The target is a B30.2/SPRY domain-containing protein from Percomorphaceae.

Target sequence: MEQQAVQLDRETFSCPICLDLLKDPVLSRESLTGRCYWEVEWSERGGFVAVSYDNIIRAGGGNECAFGRNHKSWALDCYQKKYTFFHKNIRTPVSGPVSSRVGVFLDHRAGILSFYSVSESMTLIHRVQTRFTRPLHAGIWIYYTKDAAEFCKLR

Starting minibinder sequence: MPTVEEVVEALRRRGFEVEVRREPRASGPAESFLFLLIGADTVHVEIGYEDDPEYYVVDARRR

Predicted complex (target, then binder):
Amino acid sequence: MEQQAVQLDRETFSCPICLDLLKDPVLSRESLTGRCYWEVEWSERGGFVAVSYDNIIRAGGGNECAFGRNHKSWALDCYQKKYTFFHKNIRTPVSGPVSSRVGVFLDHRAGILSFYSVSESMTLIHRVQTRFTRPLHAGIWIYYTKDAAEFCKLR
Amino acid sequence: MPTVEEVVEALRRRGFEVEVRREPRASGPAESFLFLLIGADTVHVEIGYEDDPEYYVVDARRR
Repeated sequence: MEQQAVQLDRETFSCPICLDLLKDPVLSRESLTGRCYWEVEWSERGGFVAVSYDNIIRAGGGNECAFGRNHKSWALDCYQKKYTFFHKNIRTPVSGPVSSRVGVFLDHRAGILSFYSVSESMTLIHRVQTRFTRPLHAGIWIYYTKDAAEFCKLR
Repeated sequence: MPTVEEVVEALRRRGFEVEVRREPRASGPAESFLFLLIGADTVHVEIGYEDDPEYYVVDARRR
């Protein structure tokens, strides 16, 4: 689980609406088949941070299209101060410090996927050990509601 | 939310060949959303704007 220190330069997804993700060399072909680390910073309520096989289904509206609701994707839902891990449509509530920034570590060959809460320090939220059999994509889903006041009224 | 034009321009600037289309939204009234998949040679973006009955699909591939 160590190694995130080597990848902690300024290559982050600091604005989920911005396309700075496309500047991140960690998401190159070599990185996505090896070891890589990236961060996503939420400007609002959060969203899903995921890795997904390259053959995820995008047509339709069912579980096959949703991050973590199928066998082709692994996702951390970071909504409203709670972290929930999803894979194969199984919810796993997980614990971690509240932060607007989440880090993702991927070691494709070792089959390791880790999520971190990032603030003044990095805290492991959840780690997955599995076998990845296809190329992976970095995924983000943001659902932005009209009523931002409900999202700002956190206890 | 980025505009579709900003997304397309950013991708083309990075050497991607970009296609854009619109699709009907599957259900319901439309909140804004952003869906992003980044692979080694491909980028797929879906952008829905508030109250738009359709959303944009941006598919990009690098040579």

All structures and binding outcomes described here were predicted by computer, and none was measured in an experiment.

The first mutant set R25A against the starting design, our initial baseline, and the predicted advantage went to the baseline by a wide margin. Arg25, in a binder loop, had held no lasting contact with the target, yet with alanine there the binder could not be placed reliably. The contacts did not explain this loss.

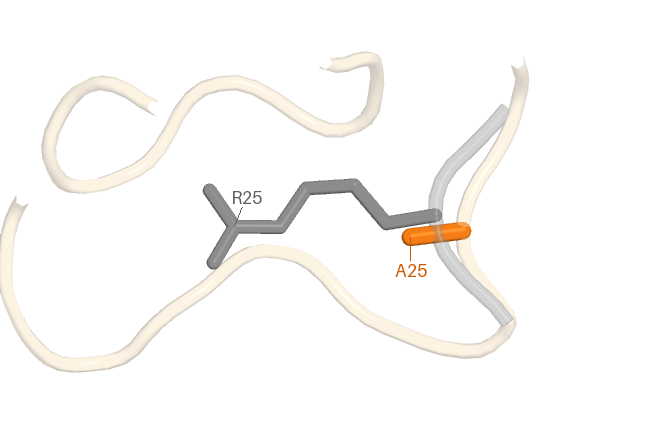
R25A overlaid on the baseline pose, with the old side chain gray and the new one orange; target residues, otherwise blue, are too distant to be drawn. These views use one predicted model apiece and draw its polar contacts as dashes; the discussion ignores those that don't recur across predictions.

The L34E mutant was predicted to engage the target far less strongly than the baseline did. Leu34, on the binder's second strand, had formed a backbone-to-backbone hydrogen bond with target Ile142 and packed against it. Glutamate left no dependable binding mode, perhaps because a charge is costly to bury beside a hydrophobic side chain.

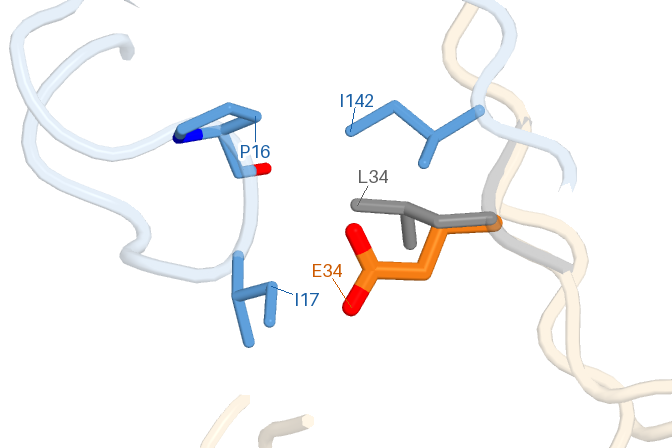
L34E overlaid on the baseline pose, with target Pro16, Ile17 and Ile142.

The computed effect of L37F on binding was strongly detrimental. Further along the same binder strand, Leu37 had rested against target Phe67, and with phenylalanine the complex became uncertain. Two aromatic rings can pack well together, but this site may have lacked room for a second one.

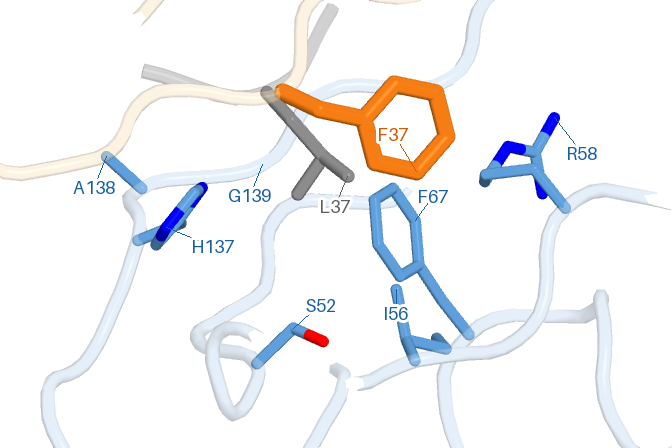
L37F overlaid on the baseline pose, near target Arg58, Phe67 and His137.

Put simply, L34K made the modelled binder stick far less tightly. The packing and backbone bond between binder Leu34 and target Ile142 gave way to an unreliable pose. Since both charges had now failed here, the likelier problem was the loss of leucine's nonpolar fit, whatever the sign of the charge.

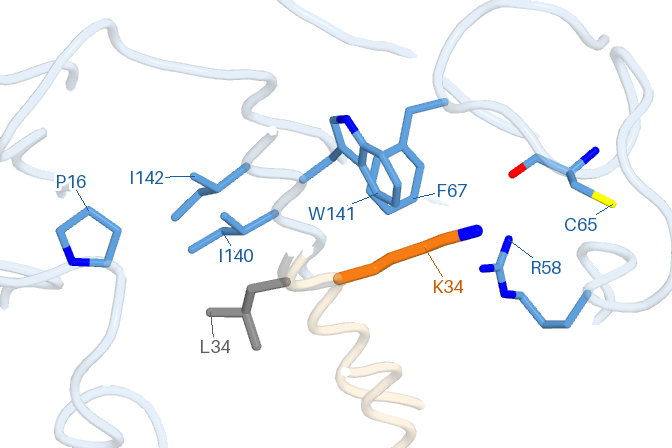
L34K overlaid on the baseline pose, near target Ile140, Trp141 and Ile142.

The L34Y mutant, modelled with the target, appeared to be a much weaker binder. Tyrosine offers plenty of nonpolar surface, yet no convincing arrangement replaced the leucine's contact with target Ile142. This suggested that size and shape mattered at the position as well as hydrophobicity.

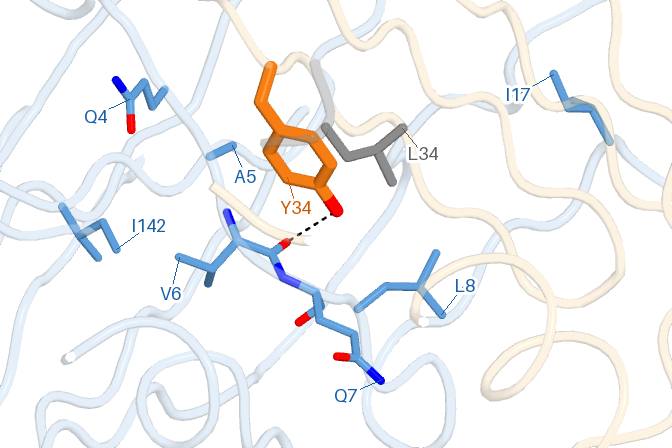
L34Y, with target residues including Val6, Leu8, Ile17 and Ile142.

For S32R, binding was expected to be far weaker than the baseline's. Binder Ser32, in the loop leading into the second strand, had paired its backbone with that of target Tyr144. Arginine could in principle make the same bond, but the mutant had no trustworthy pose, so its bulk or charge may have interfered.

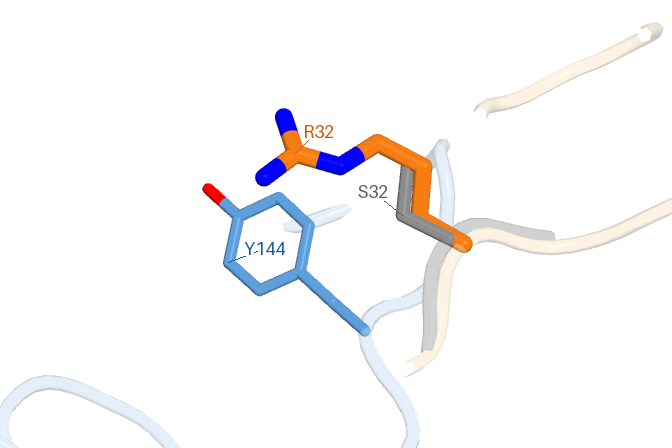
S32R overlaid on the baseline pose, beside target Tyr144.

Between G39S and the baseline, the prediction heavily favored the baseline. Gly39, in the binder loop after the second strand, had only grazed target Leu27, Leu32, Leu136 and His137. Serine left the binder's placement in doubt. Glycine can adopt backbone angles that strain other residues, and this loop may have relied on that freedom.

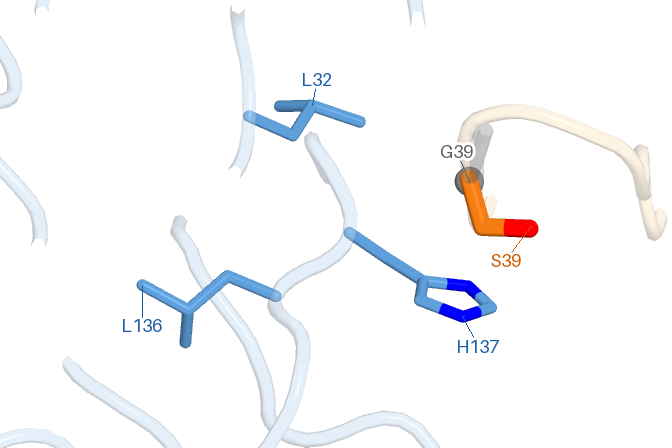
G39S overlaid on the baseline pose, with target Leu32, Leu136 and His137.

In the model, the G39F mutant engaged the target much less strongly than the baseline did. A ring might have turned glycine's glancing contacts with the target leucines into real packing, but no credible complex emerged. The failure of both a small polar and a large nonpolar side chain pointed to a need for glycine's flexibility or tiny size.

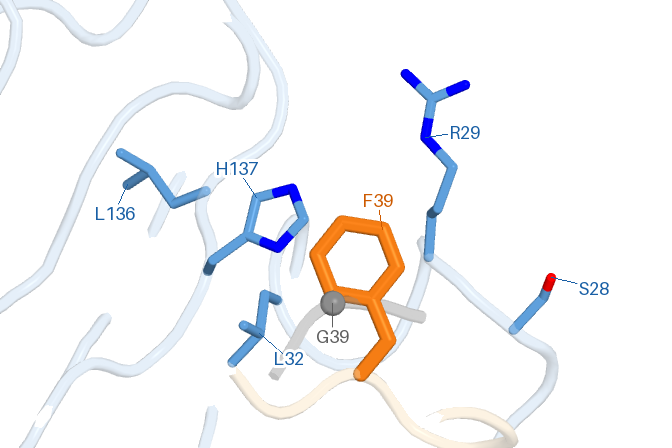
G39F, with target Ser28, Arg29, Leu32, Leu136 and His137.

E46Y had a sharply detrimental effect on predicted binding. Glu46, on the binder's third strand, had formed a salt bridge with target Arg58. Neutral tyrosine cannot supply that charge pairing, which may be why the mutant found no well-defined position on the target.

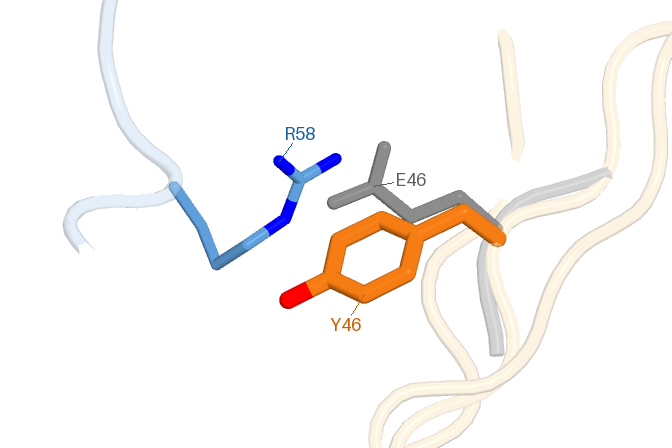
E46Y overlaid on the baseline pose, beside target Arg58.

In plain terms, L36I was predicted to loosen the binder's hold greatly. Leu36, in the middle of the binder's second strand, had both packed against target Ile140 and bonded to its backbone. With isoleucine the docking was unreliable. The two side chains are isomers, so the cause was presumably shape, as isoleucine branches closer to the backbone.

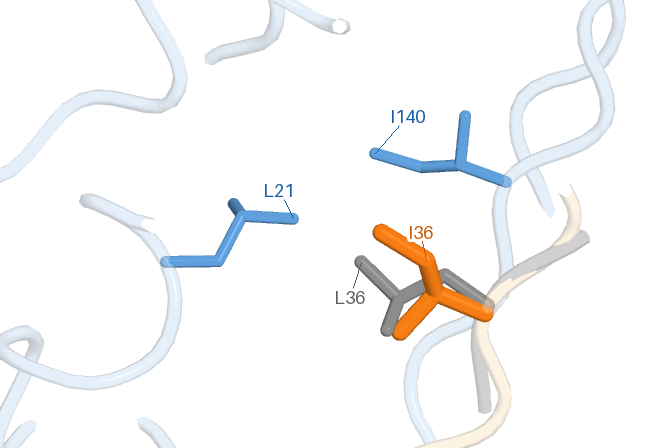
L36I overlaid on the baseline pose, with target Leu21 and Ile140.

Modelled in complex, L36M also looked like a far weaker binder. Methionine is hydrophobic, unbranched and flexible, but it yielded no secure pose to preserve the contacts with target Ile140. The site seemed to favor leucine's particular outline, a reminder that conservative substitutions can be costly.

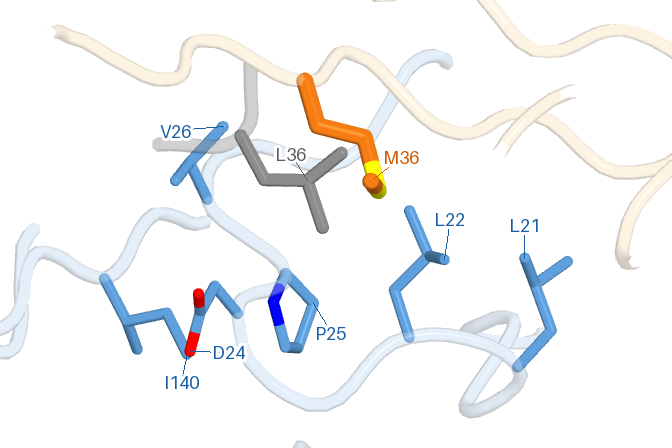
L36M, with target residues including Leu21, Leu22 and Ile140.

For F35G, the expectation was stronger binding than the baseline's. Phe35, on the binder's second strand, had packed against target Arg58, Phe67 and Trp141, whereas glycine only brushed target Ile57, Ile140 and Trp141. The binder shifted, however, and made contacts elsewhere. Its Ala26 gained a backbone-to-backbone hydrogen bond with target Gly61, its Phe33 met target Arg58, and its Leu37 reached target Asn55, although its Glu31 lost touch with target Thr145.

Removing the ring plausibly let the binder settle into a better overall fit, so even a side chain with many neighbors can be worth trimming. F35G was carried forward as the new baseline.

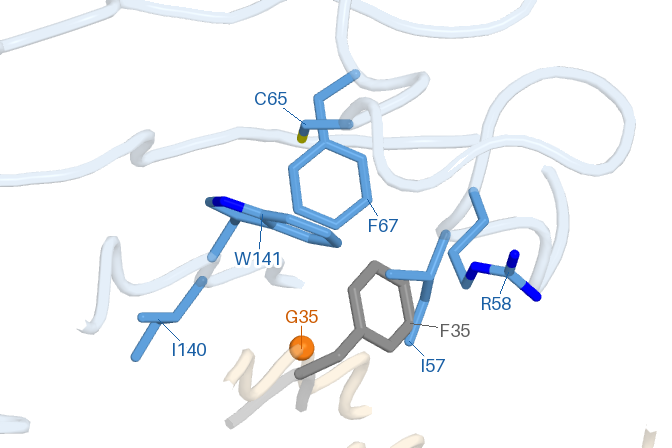
F35G, with target residues including Ile57, Arg58, Phe67 and Trp141.

When L34W was compared with this new baseline, the computed advantage lay overwhelmingly with the baseline. Binder Leu34 had kept its backbone bond and packing with target Ile142 through the shift, and tryptophan left the complex unresolved. Like tyrosine, it was probably a poor match for a space that suited leucine.

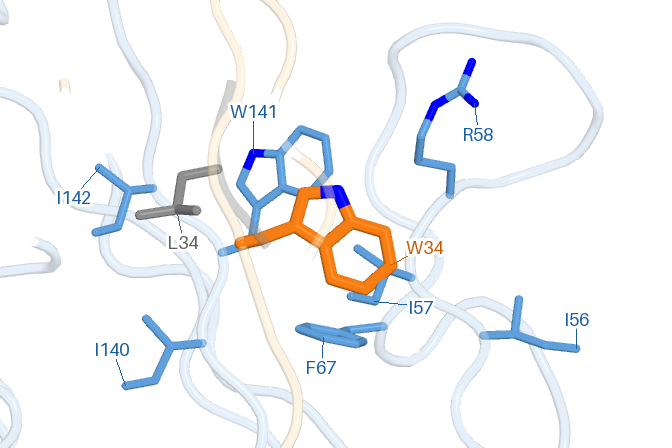
L34W overlaid on the baseline pose, near target Ile140, Trp141 and Ile142.

The L37P mutant was computed to engage the target far more weakly than the baseline. In the shifted pose, binder Leu37 had nestled among target Asn55, Ile56, Ile57, Phe67, His137 and Gly139. With proline, no reliable fit was found. Proline lacks leucine's reach and has no backbone amide hydrogen, so it may have spoiled both the packing and the strand.

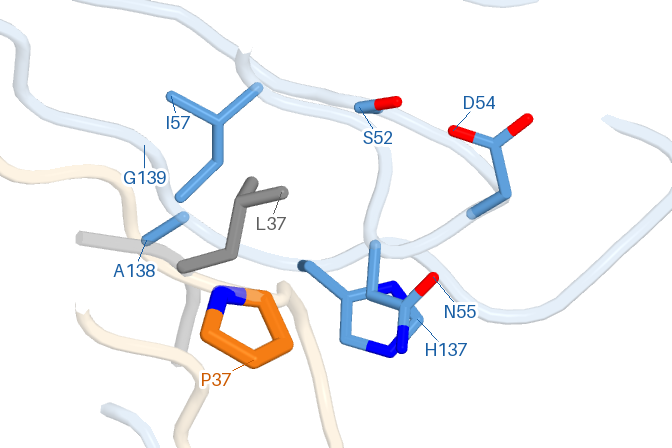
L37P overlaid on the baseline pose, near target Asn55, Ile57, His137 and Gly139.

The effect of L36R on modelled binding was severely detrimental. Where binder Leu36 had bonded to and packed against target Ile140, arginine gave no settled arrangement. A long, charged side chain was presumably ill suited to a nonpolar site that had not accepted even leucine's close relatives.

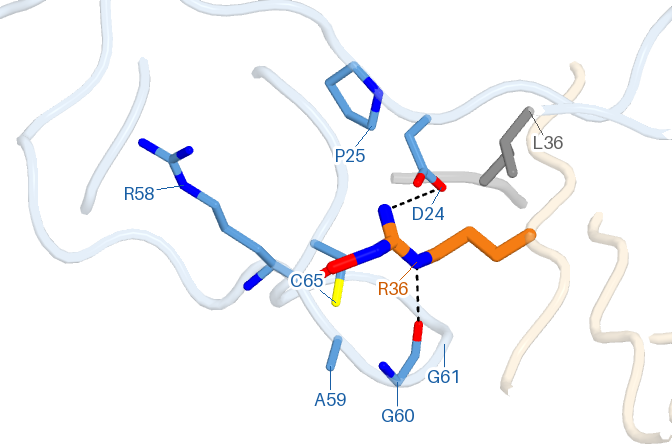
L36R, with target residues including Asp24, Pro25 and Arg58.

Put simply, F33Y made the binder stick more tightly in the prediction. Phe33, at the start of the binder's second strand, had lain against target Arg58 and Trp141. Tyrosine kept the Trp141 contact and packed against target Gly62 in place of Arg58. Elsewhere, the backbone of binder Ala26 gained a hydrogen bond to target Asn63, and binder Glu31 made steadier contact with target Tyr143.

Tyrosine retains the aromatic ring while adding a polar tip, which may have suited the target loop around Gly62, although no hydrogen bond from the hydroxyl was identified. F33Y joined F35G in the baseline.

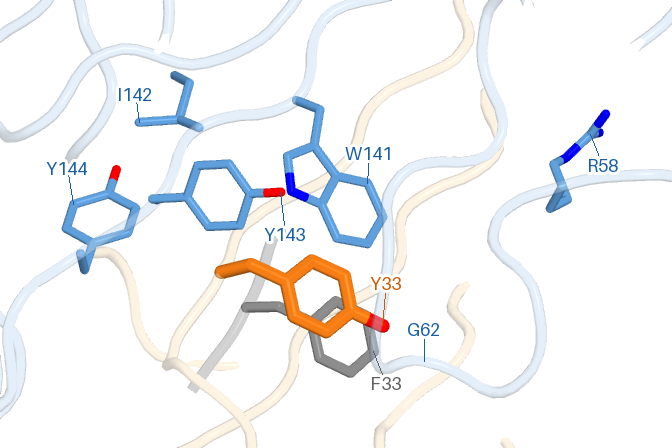
F33Y, with target residues including Arg58, Gly62, Trp141 and Tyr143.

The E31L mutant, modelled on the target, seemed a much weaker binder. In the baseline, the binder's loop residue Glu31 had formed a salt bridge with target Arg45, hydrogen-bonded to target Tyr79 and leaned on target Tyr143. Leucine packed against target Tyr143, Thr145 and Leu154 but gave up both polar interactions. Binder Glu46 gained packing with target Trp141, while binder Ala26 lost its bond to target Asn63. The added packing apparently could not repay the lost polar contacts, and the substitution was dropped.

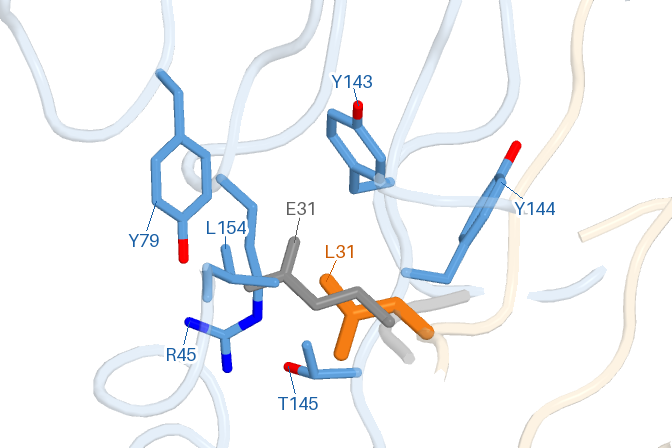
E31L, with target residues including Arg45, Tyr79, Tyr143, Thr145 and Leu154.

The best design overall was F35G+F33Y, which had a confidently modelled interface and was predicted to bind far better than the starting design.

Final sequence: MPTVEEVVEALRRRGFEVEVRREPRASGPAESYLGLLIGADTVHVEIGYEDDPEYYVVDARRR

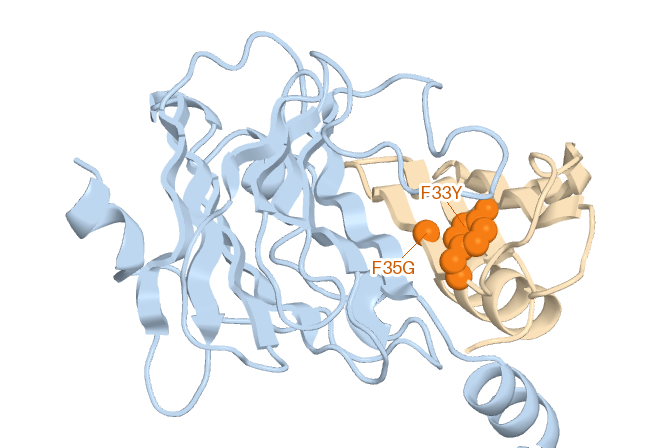
The whole final complex, with the target pale blue, the binder pale orange and the F35G+F33Y positions as orange spheres.

Taken together, the predictions favored a binder that laid its second strand along the target, with binder Ser32, Leu34, Leu36 and Ile38 bonded backbone to backbone with target Tyr144, Ile142, Ile140 and Ala138, respectively. Leucine was preferred over everything tried at binder positions 34, 36 and 37. Position 33 favored tyrosine, packed against target Trp141 and Gly62, while position 35 did better with glycine than with a bulky ring.

Polar contacts flanked this strand. Binder Glu31 paired with target Arg45 and Tyr79, binder Asp41 paired with target Arg29, and the binder loop from Arg25 to Ser27 hydrogen-bonded to target Asn63. Binder Leu11, Ile38 and Val43 added hydrophobic packing around target Leu22, although these positions, like Asp41, were never varied.

The predictions argued against charged or aromatic residues at binder position 34, arginine at 32 or 36, even isoleucine or methionine at 36, and phenylalanine or proline at 37. They also favored keeping binder Gly39 and the charged Arg25, Glu31 and Glu46. The best modelled binding came from preserving the strand's leucines and the polar contacts around them while making room at position 35.